Side-chain swaps in a minibinder against a Larsenimonas metallophosphoesterase family protein

The target, a metallophosphoesterase family protein from Larsenimonas: MAVYVISDTHFGHGNILRHRPEFESIEAHDRTITDRILSVCGKFDSLYILGDVVVYQPGMRYLEEIASQVGFLHIILGNHDNERKGSPALTEYLPLCKSIGAMKHYKNAWLTHAPIHPDELRGNINIHGHVHRSSIDDSRYINVSCEVLAYTPIDMARLVE

The starting binder, 81 residues long: GKREEFEKEARKAIEEVLKEHGVSDYKYSIKPRKDEYGEDDYEIEILFAKPLSRKEVNSIYDKLAARLHKLGAYDIILEWN

The predicted pose of the binder on its target:
Amino acid sequence: MAVYVISDTHFGHGNILRHRPEFESIEAHDRTITDRILSVCGKFDSLYILGDVVVYQPGMRYLEEIASQVGFLHIILGNHDNERKGSPALTEYLPLCKSIGAMKHYKNAWLTHAPIHPDELRGNINIHGHVHRSSIDDSRYINVSCEVLAYTPIDMARLVE
Amino acid sequence: GKREEFEKEARKAIEEVLKEHGVSDYKYSIKPRKDEYGEDDYEIEILFAKPLSRKEVNSIYDKLAARLHKLGAYDIILEWN
């Protein structure tokens, strides 16, 4: 029984293709990310997605597939979740998720969408997304954006104490 | 110009895909915009007169994405009431 983490799946977000040029279509993007998640996270495992999960409603089918096959799905909301016309309503997430929140303390880590101010770390590390391929030159910040993880969730036990 | 040619091609794509799906009661808009990275895009919004099944919405989206993304329009918003 493992706990996995990844961020910024951007399901249904056609414009993400401009920044993820390795994908030939949004269907290929969403399918590939879904398959990679399910290749490591199974029915006895938990998955945290740290925001920007589904940008347009048709992308919800991929989150539904993930939720049906993992043990527990947890979402930390990002700045683009339920932001736009055509985005899923937050109520569409509720039946899929064990928890939805703005940030979470997990062992020695803050789980957030965006990196938090250093003064708010309070002796913890910060596992986050939002910055995609960018990095913070500070080992207390761990970027789990899809691009950094090659679209495959990482075992939280490798990141926390 | 290029915008007028894009909008003509985009309208054709929207109308053909929706006709293929038997959908005739809708409104749409095509609006130029800058995306969150400052690059040119178009916002395609389609409002259906009545709810469509999830299967229909997904099929329409996939067909529209395949045609419109090649034209440089990535934001495709499907809504209904």

The site takes in the target's loop and helix from G12 to H19, its stretches from E24 to E27 and Y56 to E64, and a loop bearing R84 and K85. The binder meets it with three strands and its second helix. Structures and changes in binding all come from computation, not measurement. Each candidate is built on and compared with the best design so far, called the reference.

The first candidate is N58Q, in binder helix 2, where the asparagine rests against target R61. The predicted consequence is weakened binding, and the complex cannot be modelled with confidence. Glutamine keeps the amide, so its extra length may be the difficulty.

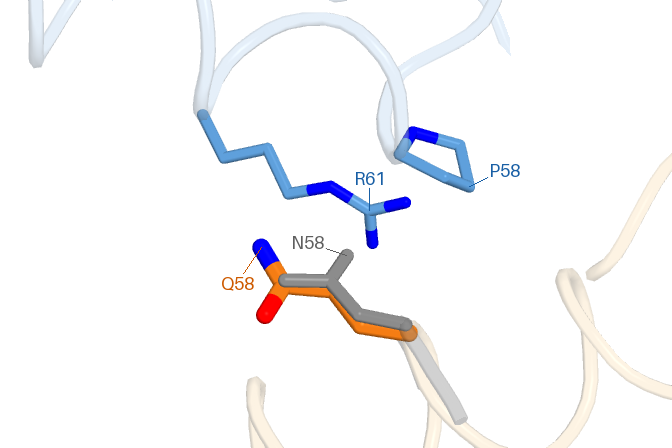
N58Q with target P58 and R61, the old side chain in gray, the new one in orange and target residues in blue. Throughout, dashed lines are the polar contacts of just the one model drawn; the discussion ignores those that don't recur across predictions.

Y37F/R54H/Y74K/D75N alters binder residues that respectively touch target H19, form a salt bridge with E64, lie against G14, N15 and R18, and hydrogen-bond to Y56. Once these swaps are made, the modelled interaction is severely undermined. No reliable pose emerges, and the loss cannot be assigned to any one swap.

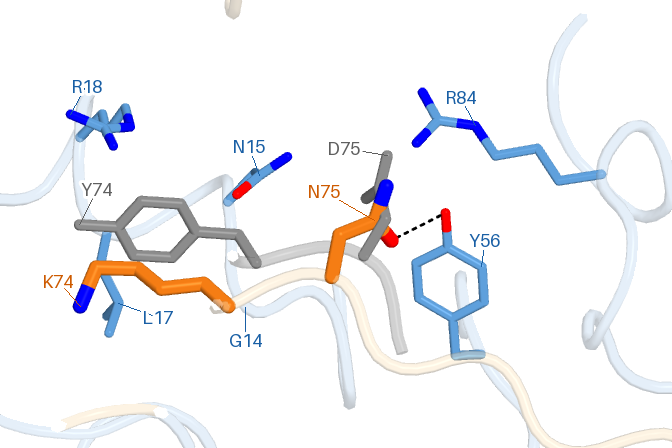
Y74K and D75N with target G14, N15, R18, Y56 and R84.

D62L replaces a helix 2 aspartate that pairs with target R61 but also sits near the like charge of target E27. Following this swap, the binder is expected to bind far less tightly. Its placement becomes uncertain, which suggests that the salt bridge is worth more than any relief from repulsion.

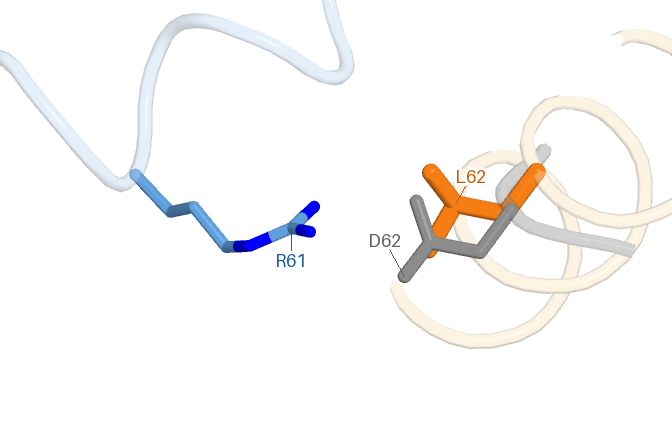
D62L beside target R61.

E36A trims a binder loop glutamate that forms a salt bridge with target R84. Swap in alanine and the design ends up a weaker binder in the prediction. A36 makes no lasting contact, and although binder Y74 picks up target L17, that apparently does not repay the lost charge pair.

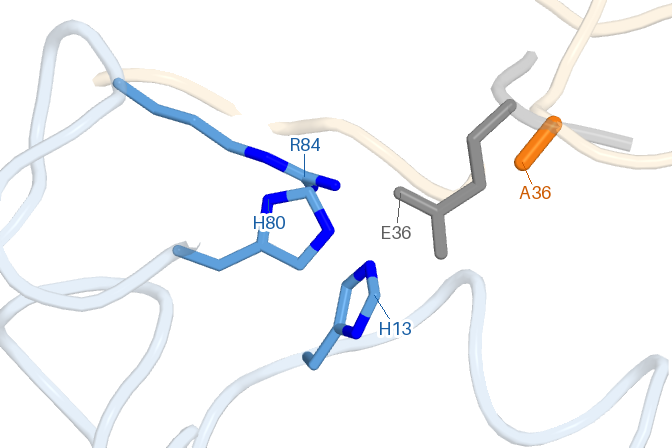
E36A with target H13, H80 and R84.

D41Y changes a strand 2 aspartate that only grazes target N15 and R18. Relative to the reference, it is predicted to bind better, and it becomes the new reference. The tyrosine lies against N15, plausibly filling space the aspartate left open. Binder Y74 trades its packing on N15 for a backbone-to-backbone hydrogen bond, binder H69 shifts from target I26 to E24, and binder D35 stops packing against N15, so the gain may reflect a wider resettling.

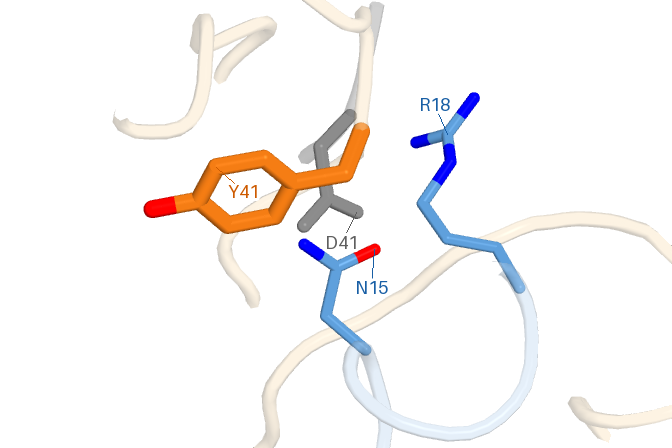
D41Y with target N15 and R18.

D75I replaces a strand 3 aspartate that hydrogen-bonds to target Y56 and the N15 backbone and pairs with R84. The computed consequence is greatly weakened binding. Isoleucine still touches Y56 but makes none of the polar contacts, and binder Y37 leaves target H19. Nonpolar contact alone seems insufficient here.

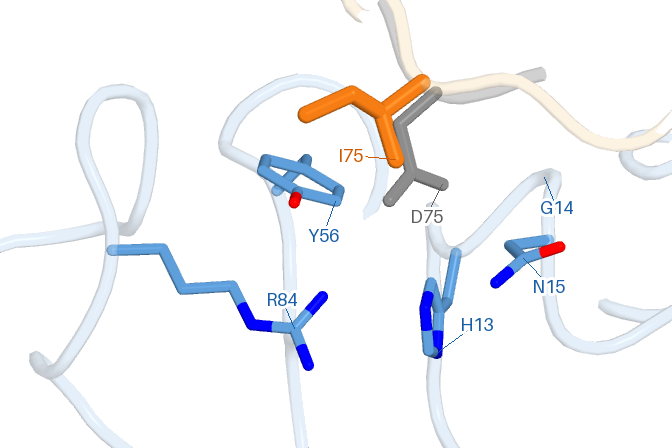
D75I with target H13, G14, N15, Y56 and R84.

I76F enlarges the next binder residue, which has only glancing contact with target Y56. Once it is made, the predicted interaction is undermined. Phenylalanine engages Y56 no more than isoleucine does, so the contacts do not explain the loss.

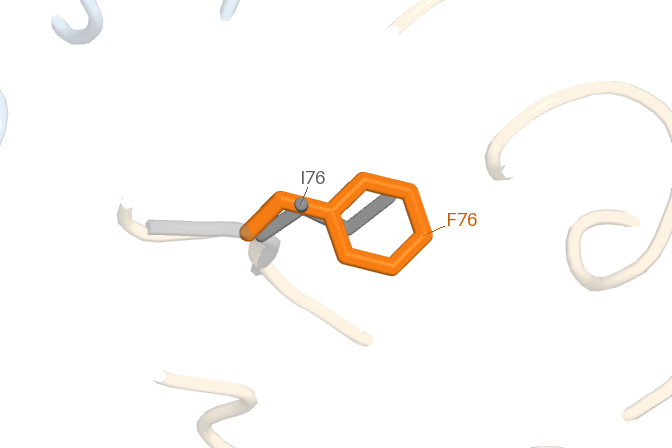
I76F, with no target residue near enough to draw.

V57I adds a carbon to a helix 2 valine at the fringe of target P58. Following the swap, the binder is expected to bind about as tightly as the reference, which stays in place. Isoleucine merely brushes target Q57 and P58, probably too lightly to matter.

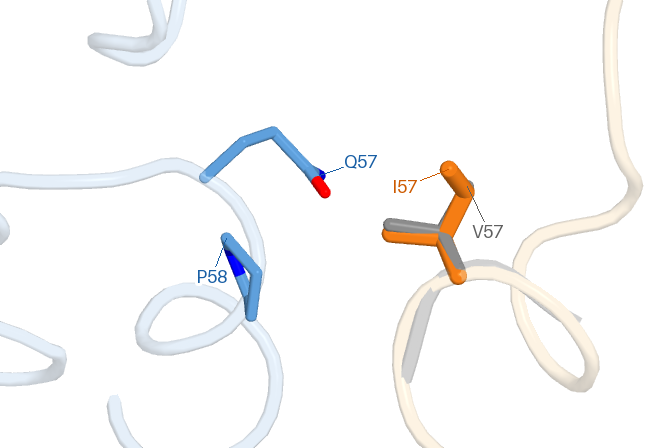
V57I with target Q57 and P58.

The next candidate is D40E/A73Q/Y74S/I77D. Binder D40 bonds through its backbone to target R18, A73 skims target N15 and R18, Y74 engages target G14 and N15, and I77 leans on target Y56 and K85. Swap in all four and the design is computed to bind much like the reference, so none is kept. E40 retains the backbone bond, Q73 settles against R18, and D77 touches Y56 and hydrogen-bonds to the target G86 backbone, while S74 nearly loses contact. Gains and losses may cancel.

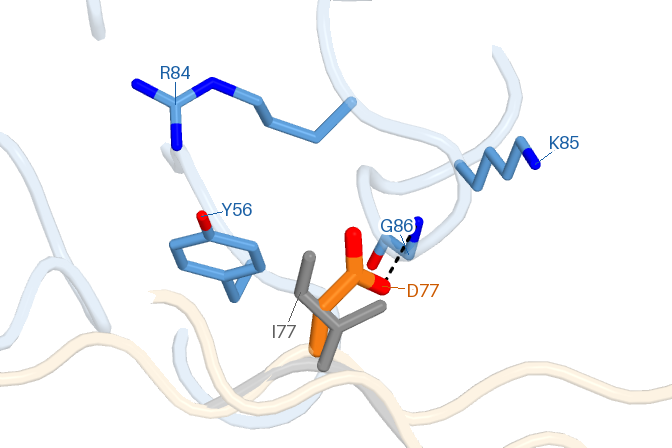
I77D with target Y56, R84, K85 and G86.

Y61L replaces a helix 2 tyrosine that sits against target G12 and P58 and hydrogen-bonds to the G12 backbone. Relative to the reference, it is predicted to bind far worse, with no dependable pose. Leucine has neither the flat ring nor the hydroxyl, and either could matter for reaching the backbone of a glycine.

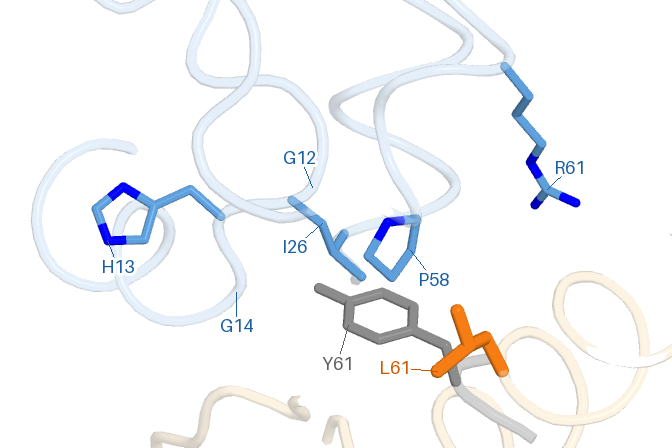
Y61L with target G12, H13, G14, I26, P58 and R61.

I77M exchanges the strand 3 isoleucine lying against target Y56 and K85 for a more flexible hydrophobic residue. The modelled consequence is preserved binding, and the reference is unchanged. Methionine touches the same residues, so the exact shape here seems to matter little.

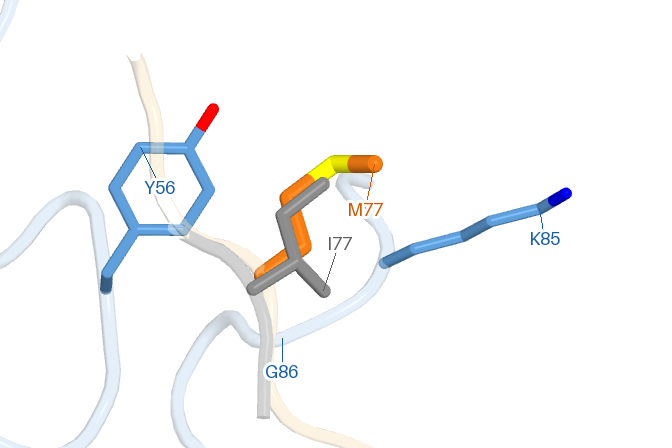
I77M with target Y56, K85 and G86.

In A65G/D75E/I77T/E79R, binder A65 and E79 have only marginal contact, with target I26 and K85 respectively. Binder D75 engages target N15, Y56 and R84, and I77 touches Y56 and K85. Once the swaps are made, the predicted interaction is strengthened, and all four join D41Y in the reference. E75 keeps the aspartate's partners, adds a hydrogen bond to target H13, and fits against H13 and N15. T77 meets target G86, G65 has no stable contact, and R79 sits near the like charge of K85. Glutamate's longer reach is a plausible reason for the gain, but it is not tested alone.

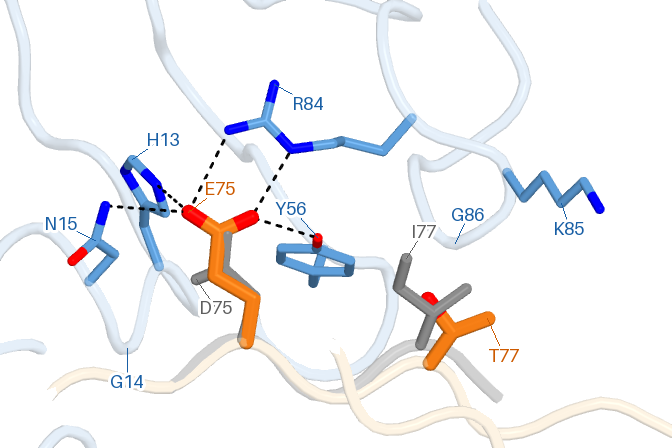
D75E and I77T with target H13, N15, Y56, R84, K85 and G86.

Y41D/E45S/N58L/I76L changes binder Y41, which lies on target N15, and N58, which lies on target R61, along with residues that scarcely reach target K85 and Y56. Following these swaps, the binder is expected to bind far less tightly, and it cannot be placed reliably. Undoing D41Y probably contributes, though positions 58 and 76 have also been sensitive.

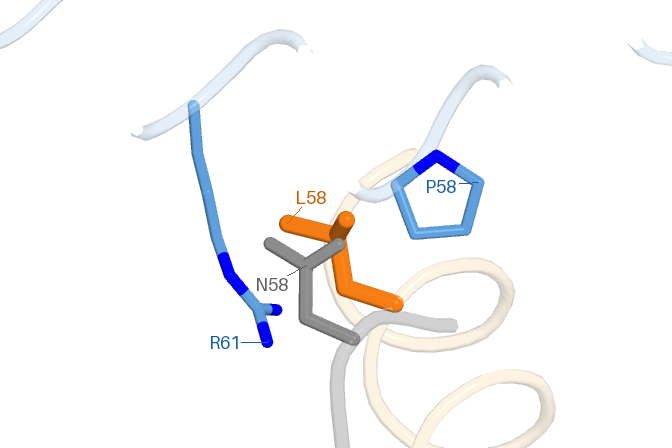
N58L with target P58 and R61.

Y37I/D62Q/A66V/E75K alters two peripheral binder residues, Y37 near target H19 and H132 and A66 near target S25, plus the acids paired with target R61 and R84. Swap these in and the design ends up a much weaker binder by prediction, with no trustworthy pose. Neither salt bridge can survive, and a lysine facing R84 would likely be repelled.

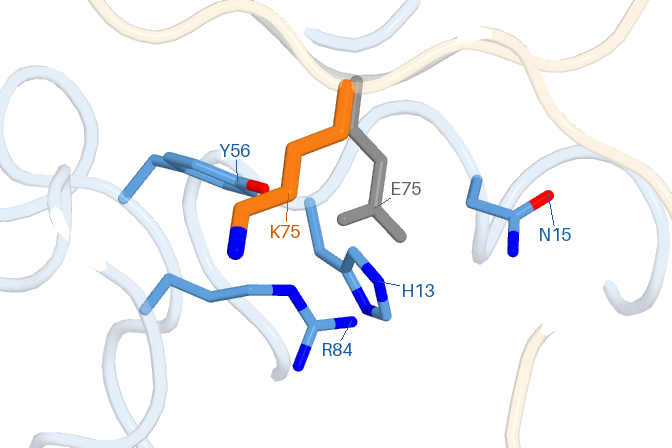
E75K laid onto the reference pose, with target H13, N15, Y56 and R84.

N58A/Y61H/D62E/Y74F changes the helix 2 residues facing target G12, E27, P58 and R61, and the tyrosine beside target G14 and N15. Relative to the reference, it is computed to bind far worse. The pose is too uncertain to read contacts from. Losing binder Y61 is a reasonable suspect given Y61L, but the other swaps may share the blame.

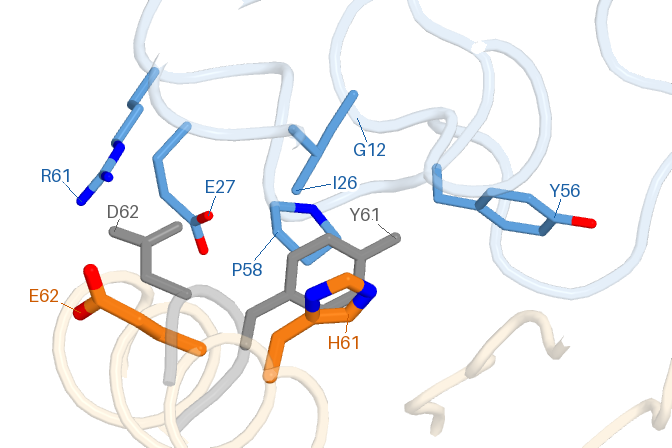
Y61H and D62E with target G12, I26, E27, Y56, P58 and R61.

In D35E/E36D/Y41F/A73L, binder D35 hydrogen-bonds to target N15, Y41 rests on the same residue, E36 is near target E83, and A73 touches target R18. The predicted consequence is sharply weakened binding. E35, D36 and F41 hold no steady contacts, while L73 presses on N15 and R18. Binder D40 loses its bond to R18 and E75 its bond to target H13, although E43 gains a salt bridge with target K85. The swaps together may disturb the fit around N15.

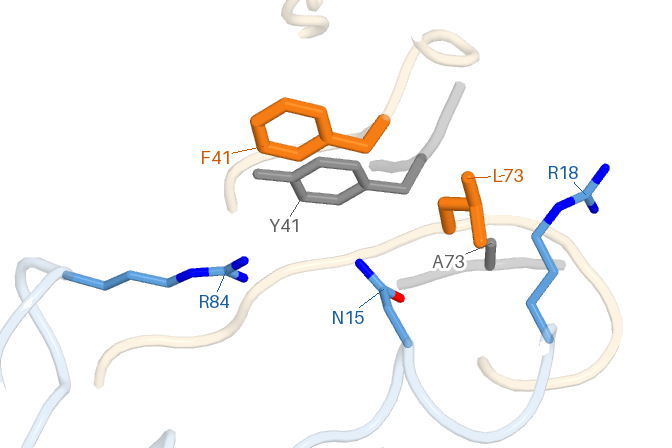
A73L and Y41F with target N15, R18 and R84.

E75Q neutralizes the binder glutamate that contacts target H13, N15, Y56 and R84. Once it is made, the modelled interaction is badly undermined. Glutamine bonds to the target backbone at G14 and N15 and still touches Y56, but the salt bridge and the hydrogen bonds to H13 and Y56 are gone. Since size hardly changes, the carboxylate is probably what counts.

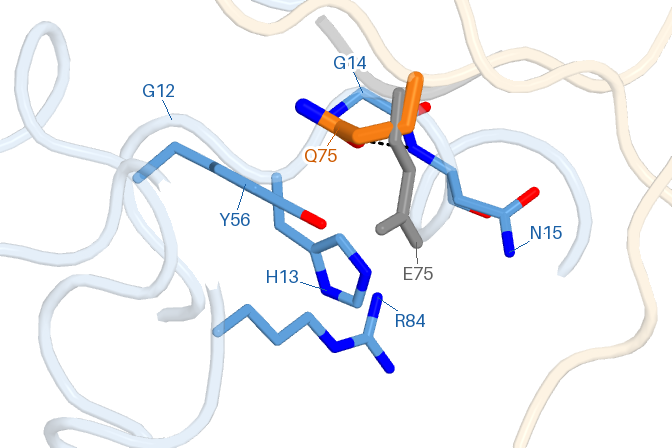
E75Q with target G12, H13, G14, N15, Y56 and R84.

E36D/N58Y/D62I/E75F shortens the binder acid near target E83, replaces both residues facing target R61, and puts a ring where the glutamate meets target H13, N15, Y56 and R84. Following these swaps, the binder is expected to bind far less tightly. No convincing pose is found, consistent with the earlier losses on removing the acid at 62 or 75 alone.

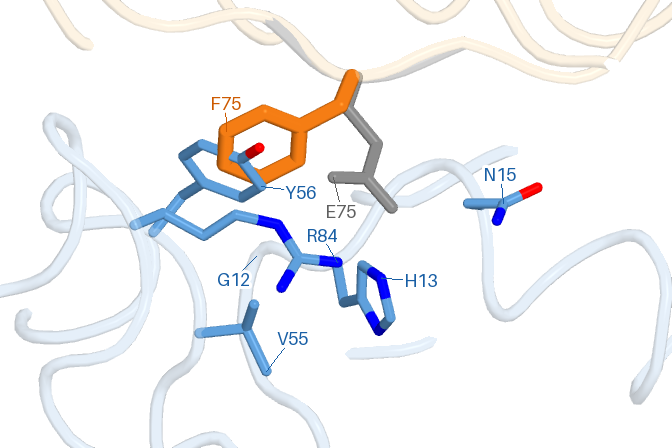
E75F laid onto the reference pose, with target G12, H13, N15, V55, Y56 and R84.

The best design carries D41Y/A65G/D75E/I77T/E79R. It is predicted to bind far better than the start, with a confidently modelled interface.

Its sequence: GKREEFEKEARKAIEEVLKEHGVSDYKYSIKPRKDEYGEDYYEIEILFAKPLSRKEVNSIYDKLGARLHKLGAYEITLRWN

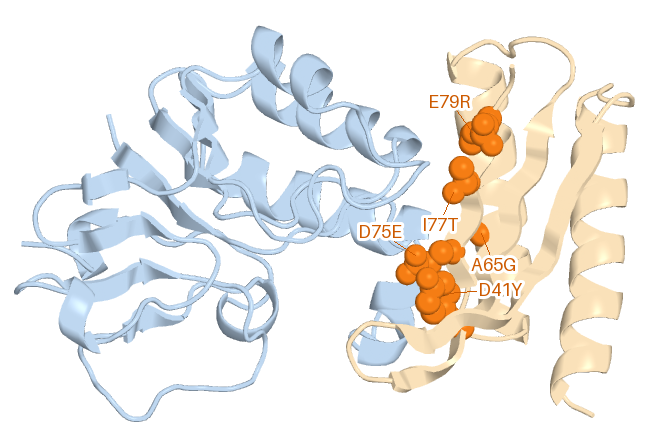
The final complex, with the target in pale blue, the binder in pale orange and side chains that differ from the start as orange spheres.

The predictions favor a carboxylate at binder position 75, where glutamate reaches target H13, N15, Y56 and R84. On helix 2 they favor tyrosine at 61, against target G12 and P58, with aspartate at 62 and asparagine at 58 facing target R61. Tyrosine does better than aspartate at binder position 41, beside target N15. Binder E39 and R54 form further salt bridges, with target R18 and E64, though neither is tested alone.

Binder position 57 accepts isoleucine, and 77 accepts methionine or, alongside other swaps, polar residues. The computed results argue against alanine at 36, phenylalanine at 76 and a longer amide at 58, and most strongly against giving up the tyrosine at 61 or the negative charge at 62 or 75.